Designing a minibinder against ribosomal protein bL17

A tyrosine sits on a helix of our target, with leucines, a valine and a proline nearby and a scattering of lysines around them. The target is bL17, a protein of the large ribosomal subunit, here from Actinomycetes.

The target sequence is: MPTPKKGPRLGGSASQQKHLLSNMAASLIEHGAIKTTDAKAKVLRPYIEKIITKAKAGTVADRRAVLKLIPHKDVVAYLFDELAPKFENREGGYTRIIKLENRSGDNAPMSQISLVLEETVTSEANRATRAAASKQAEEAKAEEAEATEAEAEETTEEK

Our starting binder, 64 residues long, is: SEAEEIIDRIIDEFFEIMDRIIEKYELTDEDEEELYDELLKVMEAMVQVAEIIIALEEEEEEED

The predicted pose of the binder on its target:
Amino acid sequence: MPTPKKGPRLGGSASQQKHLLSNMAASLIEHGAIKTTDAKAKVLRPYIEKIITKAKAGTVADRRAVLKLIPHKDVVAYLFDELAPKFENREGGYTRIIKLENRSGDNAPMSQISLVLEETVTSEANRATRAAASKQAEEAKAEEAEATEAEAEETTEEK
Amino acid sequence: SEAEEIIDRIIDEFFEIMDRIIEKYELTDEDEEELYDELLKVMEAMVQVAEIIIALEEEEEEED
């Protein structure tokens, strides 16, 4: 028997339940590097590389597919609009994994997985500030494009 | 390593199954989302298996 509606969290946010890989991928895209266990880094690497391949293709269908995998509009827009062009000159090897010291709490084997972007090791604050400013200008354009697409879909569905 | 081979196969099959099913049944975006969600759950469970295997491999190396 289906249960009655309980609240928006249960019915409207199924994707928030447990998509660990999606959260790690979002963090990697947003920050350029994350620290995680060896096992998670080894899984995340081929996963994110497939996602980057879709971002390089850059179609609307690819963007929608990645949004189903990573439900963070801002992160996906950053990937497709800002990061993907930086990978166009690469023929693979979009990520790097570096072994780190074990985590002190549970002695877990740790690695840093990072995007290979050929940028200097300047502070992440400077990079994030530049990306945020650029993103606001691009966001206005992207929202306008998405609104036009949504408008077309609504017209089709009006039956 | 054995864990890496298992991980690569799982992820490769994940994307291959999605492409095959989506094309074969002409899925809508909503049906695709449901398929991705279920396949992601399977893949995340296999990550936990891979974590155990990696820990076992590491213990063998640390004995030295």

All the structures and effects we discuss come from computation, and none has been checked by experiment.

The binder lays two helices across the target. Its Ile11, Phe15, Leu40 and Met43 meet that tyrosine, Tyr47, while its acidic residues pair with the target's lysines and Arg64. In each round we make replacements in the best binder so far, which we call the reference, and compare the two.

Round one is I11M/L40V/M43Q. All three original residues touch target Tyr47, with Ile11 also reaching the target's Pro46, Leu40 its His19 and Leu69, and Met43 its Leu21. Predicted binding is greatly reduced, and the binder cannot be placed reliably. A shorter side chain at 40 and a polar one at 43 may undo the packing around the tyrosine, though we cannot separate the three changes.

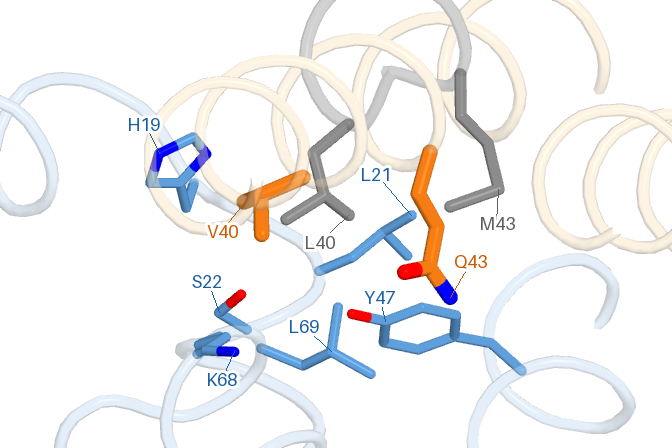
M43Q and L40V are shown with old side chains in gray, new ones in orange, and target residues, including His19, Leu21 and Tyr47, in blue. Throughout, dashed lines are the polar contacts of just the one model drawn; the text counts only contacts that most of the models share.

Round two tries L40H alone, replacing the leucine that lies against target His19, Tyr47 and Leu69. The predicted effect is positive, and this becomes the reference. Histidine keeps those neighbors and adds hydrogen bonds to target Ser22 and Tyr47. The pocket is partly polar, so a ring that can both pack and engage hydroxyl groups probably suits it better than pure hydrocarbon.

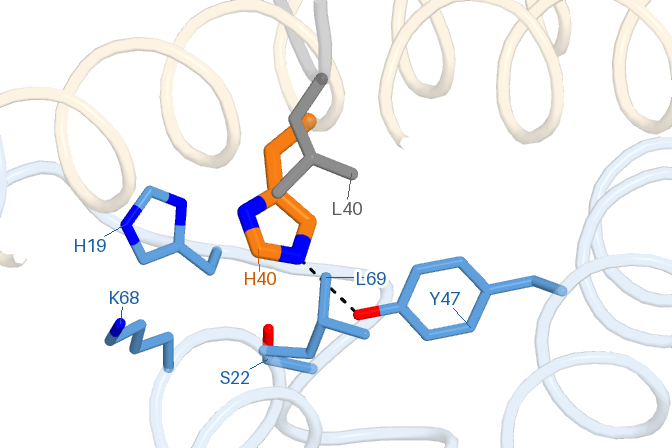
L40H is shown among target His19, Ser22, Tyr47 and Leu69.

Round three brings A3G/F15I/E34D. Binder Phe15 rests on target Tyr47, Lys50 and Leu69, whereas Ala3 only grazes target Lys42 and Glu34 has no lasting partner. This is a far poorer predicted binder, with no dependable binding mode. Isoleucine may fail to span the surface the ring covered, and glycine and aspartate may also loosen the helices.

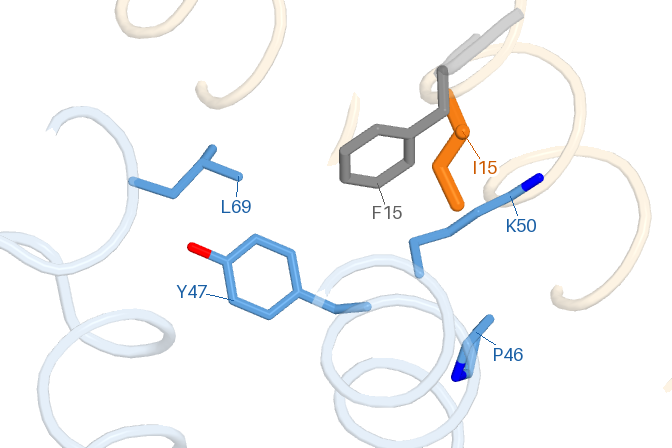
F15I appears beside target Tyr47, Lys50 and Leu69.

In round four, E44L replaces a glutamate that lightly brushes the target from Lys18 to Leu21. It is predicted to weaken binding. The leucine finds no steady partner, the binder shifts, and its Asp29 loses a salt bridge to target Lys68. Perhaps this edge of the site prefers a polar side chain.

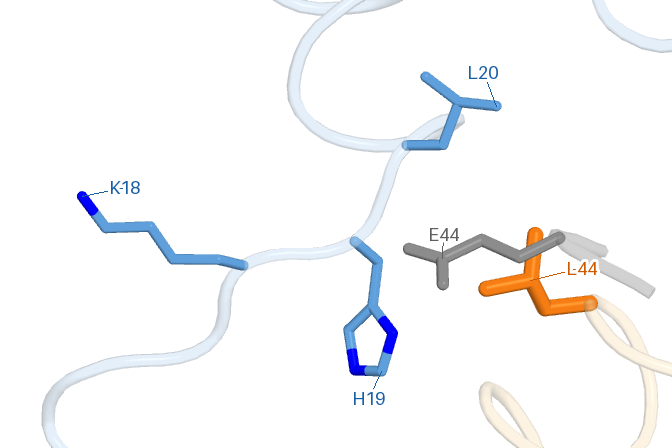
E44L is drawn with target Lys18, His19 and Leu20.

Round five is D8R, at an aspartate just within reach of target Lys42 and Pro46. Predicted binding is essentially unchanged, so the reference stays. The arginine lies on Pro46 and forms a salt bridge with target Glu49, but also approaches target Arg45. Attraction and repulsion may roughly cancel.

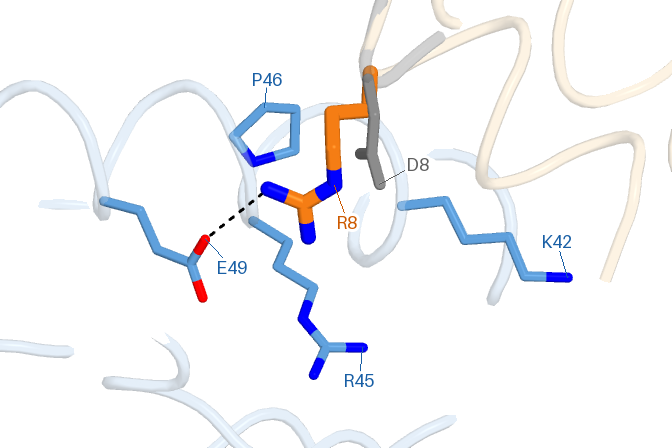
D8R faces target Arg45, Pro46 and Glu49.

Round six combines S1E/L39Y/K41Q. Binder Ser1 skims target Lys42, Leu39 skims target Leu69, and Lys41 makes no persistent contact. The combination is predicted to be deleterious. The binder's placement becomes uncertain, and such faint original contacts do not tell us why.

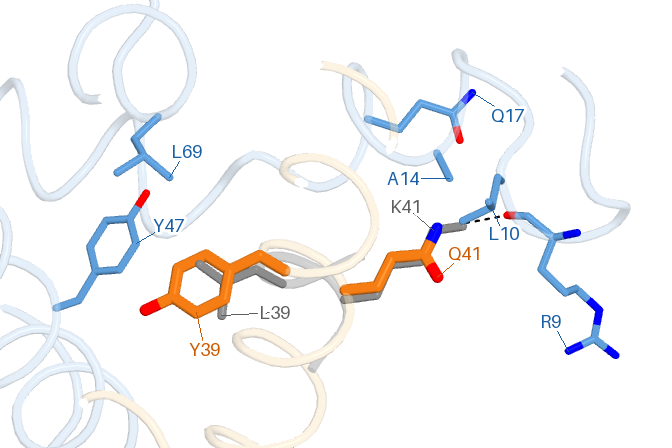
L39Y and K41Q are shown with target residues including Gln17, Tyr47 and Leu69.

Round seven is I7W/H40V/M43W. Ile7 touches target Lys42 and Val43, His40 bonds to target Ser22 and Tyr47, and Met43 covers target Leu21, Val43 and Tyr47. The predicted effect is strongly negative, and no trustworthy arrangement emerges. Valine cannot make the histidine's hydrogen bonds, and the tryptophans may be too bulky.

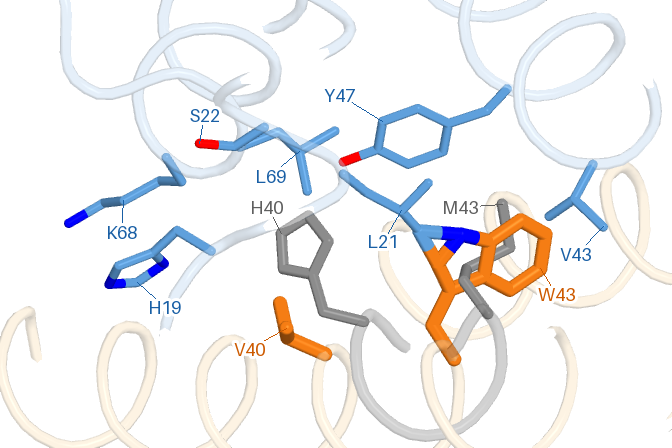
M43W and H40V appear with target Leu21, Ser22, Val43 and Tyr47.

Round eight tries D8R/F14L/A45I. Asp8 again starts at the fringe of target Lys42 and Pro46, and neither Phe14 nor Ala45 steadily touches the target. Predicted binding is improved, and we carry all three forward. Arg8 pairs with target Glu49, near Arg45, while the other two still lack partners. Since D8R alone was neutral, its companions probably matter, perhaps through the binder's own packing, but the contacts do not explain the gain.

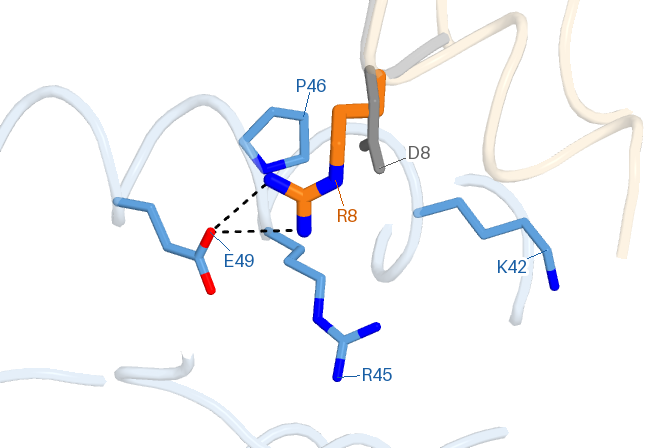
D8R is drawn with target Lys42, Arg45, Pro46 and Glu49.

Round nine, R8F/F15I/E51V, changes that arginine, the phenylalanine on target Tyr47 and Lys50, and a glutamate on target Ala39. It is predicted to weaken binding greatly, and we get no reliable complex. Both variants containing F15I have now fared badly, which suggests a need for the ring without isolating it.

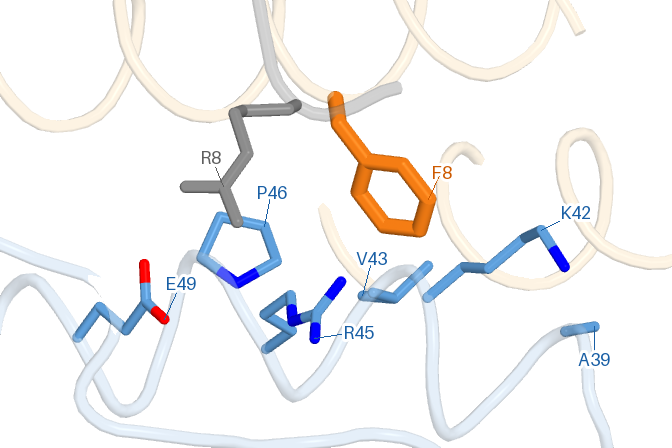
R8F is shown near target Arg45, Pro46 and Glu49.

Round ten is Y36V/D37T/V47K. Tyr36 lies on target Lys68 and Leu69, Asp37 grazes target His19, and binder Val47 meets target Lys40 and Val43. We get a poorer predicted binder. Positions 36 and 47 keep their partners and Thr37 reaches target Lys18, but binder His40 slips off target His19. A smaller side chain at 36, or a new positive charge beside target Lys40, could be responsible.

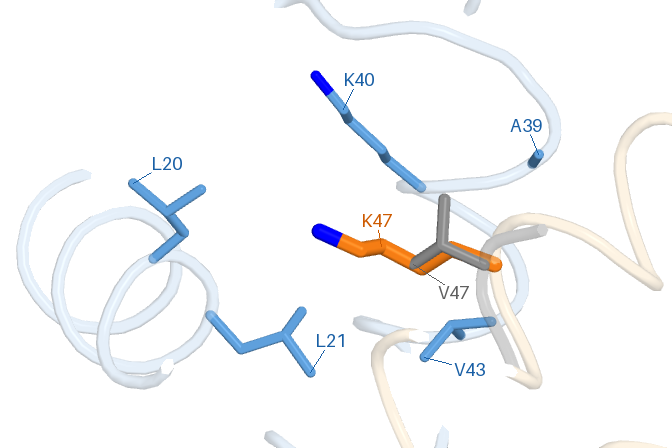
V47K appears with target Ala39, Lys40 and Val43.

In round eleven we have M43Q/E44Y/V47E. Met43 sits on target Leu21 and Tyr47, Glu44 now hydrogen-bonds to the backbone of target Leu20, and Val47 touches target Lys40 and Val43. Predicted binding is sharply reduced, leaving the binder without a clear position. Polar groups at 43 and 47 would probably shed water with little compensation on this oily surface, and the backbone bond may be lost too.

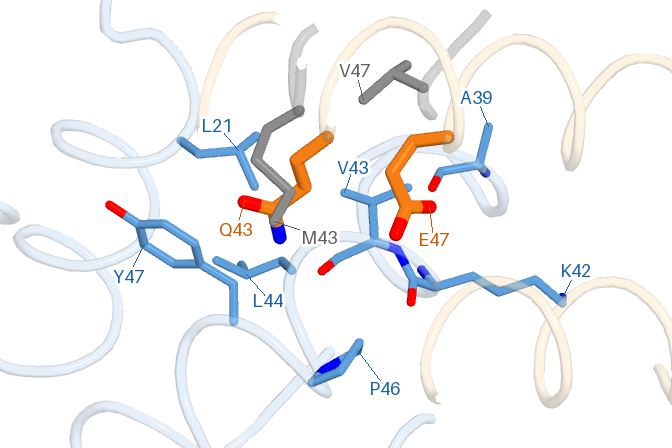
V47E and M43Q are drawn with target Leu21, Val43 and Tyr47.

Round twelve brings I11M/E33Y/H40N. Ile11 contacts target Val43 and Pro46, Glu33 brushes target Lys68, and His40 occupies its pocket. The predicted effect is negative. Met11 lies on target Pro46 and Tyr47, Tyr33 finds no partner, and Asn40 retains only target His19. Polarity alone seems insufficient at 40, where the ring's reach may count, although the other replacements could contribute.

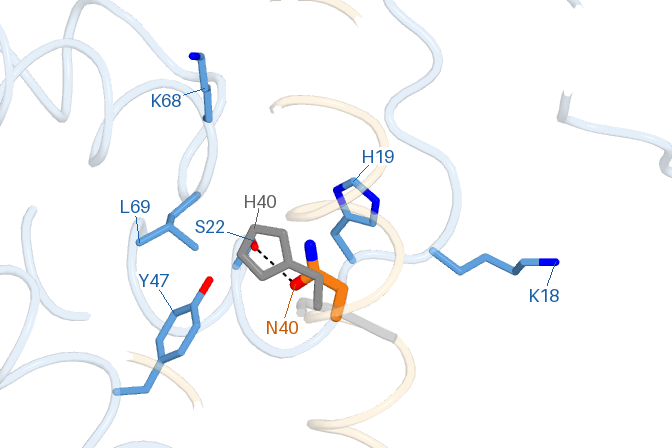
H40N is shown among target His19, Ser22, Tyr47 and Leu69.

Round thirteen is D12M/L39F/E58R. Asp12 has a salt bridge to target Lys50, while Leu39 and Glu58 just reach target Leu69 and Pro109, respectively. The set is predicted to strengthen binding and joins the reference. Met12 lies along target Pro46 and Lys50, Phe39 presses on target Tyr47 and Leu69, and Arg58 hovers by target Asn107 and Pro109. The added nonpolar packing plausibly outweighs the loss of that salt bridge and of binder Ile7's contacts.

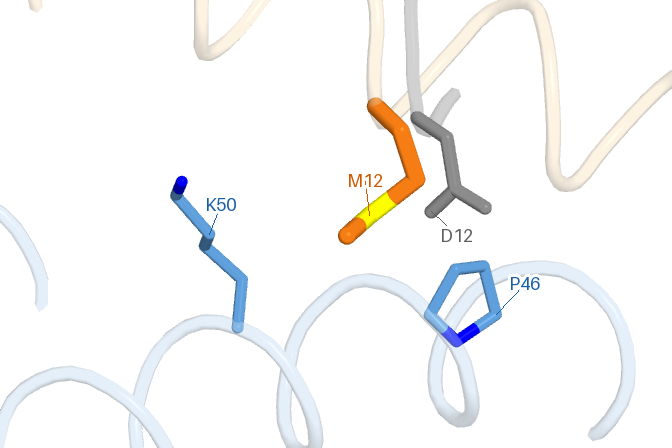
D12M appears beside target Pro46 and Lys50.

Round fourteen makes one replacement, I11Y, where isoleucine rests on target Val43 and Pro46. It is predicted to be highly deleterious. Yet the tyrosine keeps both partners, adds target Tyr47 and hydrogen-bonds to the backbone of Val43. These contacts do not account for the loss, though a large ring may fit awkwardly here.

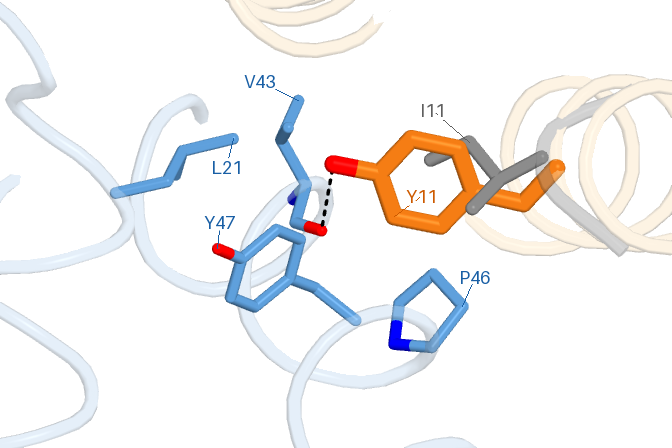
I11Y is drawn with target Val43, Pro46 and Tyr47.

Round fifteen tries E33D/I54V/E63A. Glu33 grazes target Lys68, Ile54 touches target Asp38, Ala39 and Lys42, and Glu63 has no regular partner. This is a better predicted binder, and it becomes the reference. Asp33 forms a salt bridge with Lys68, and Val54 keeps its neighbors while adding target Pro109. Either shorter side chain may fit more comfortably, but we cannot assign the credit.

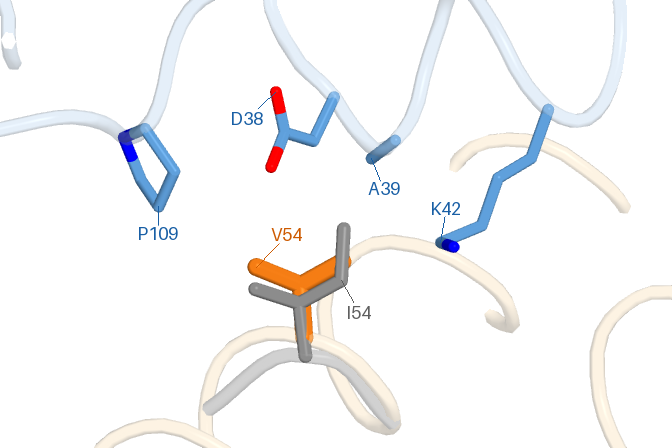
I54V is shown with target Asp38, Ala39, Lys42 and Pro109.

Round sixteen is F15Q/D19W/M46Y. Phe15 covers target Tyr47, Lys50 and Leu69, Asp19 pairs with target Lys50 and Lys54, and Met46 touches target Val43. Predicted binding is much reduced, and the modelled placement is unreliable. Losing the ring at 15, removing a complementary charge and crowding Val43 are all plausible causes.

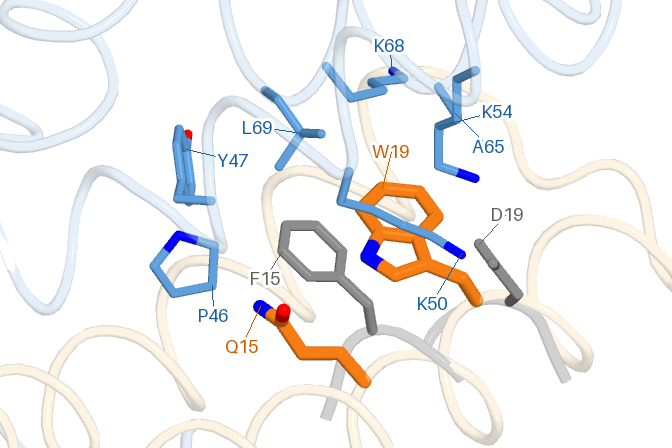
F15Q and D19W appear with target Tyr47, Lys50, Lys54 and Leu69.

In round seventeen, R8L replaces an arginine that by now simply rests on target Pro46. The predicted effect is negative. Leucine also rests on the proline, while farther away binder Val54 loses touch with target Asp38. The charged surroundings may favor a polar residue at 8, but the local contacts offer no clear explanation.

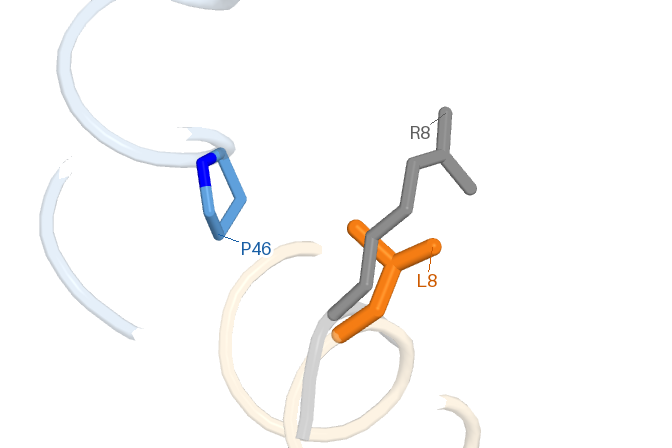
R8L is shown beside target Pro46.

The best design is therefore the one from round fifteen, a far better predicted binder than our start, with a confidently modelled interface. It carries D8R/D12M/F14L/E33D/L39F/L40H/A45I/I54V/E58R/E63A.

Its sequence is: SEAEEIIRRIIMELFEIMDRIIEKYELTDEDEDELYDEFHKVMEIMVQVAEIIVALEREEEEAD

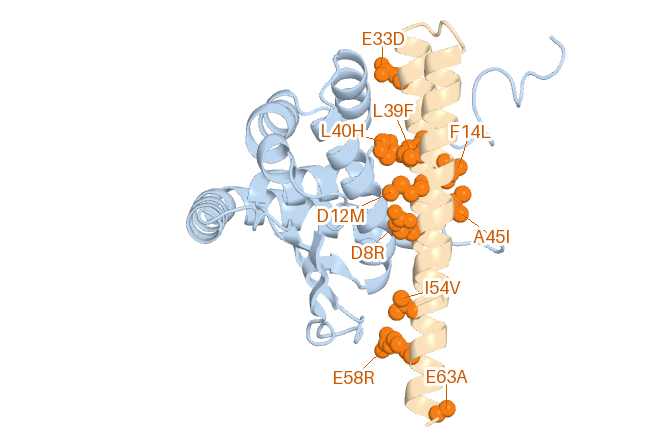
The whole final complex shows the target in pale blue and the binder in pale orange, with side chains that differ from the start as orange spheres.

So what does this target want? The predictions favor enclosing its Tyr47 with aromatic rings at binder positions 15 and 39, methionine at 43, and histidine at 40, which also bonds to target Ser22. That histidine is the only gain traced to a single replacement. Alongside, they favor nonpolar, nonaromatic side chains: binder Ile11, Met12, Met46 and Val47 over the target's Val43 and Pro46, and binder Ala50 and Val54 against its Ala39.

Around this center, the favored design answers positive charge with acids. Binder Glu4 meets target Lys42, Glu16 and Asp19 face the target's Lys50 and Lys54, and Asp29, Glu32 and Asp33 face its Arg64 and Lys68. The predictions argue directly against tyrosine at binder position 11 and leucine at 8 or 44. More tentatively, because those changes came in groups, they argue against giving up the rings at 15 and 40, putting glutamine or tryptophan at 43, or placing a charge at 47.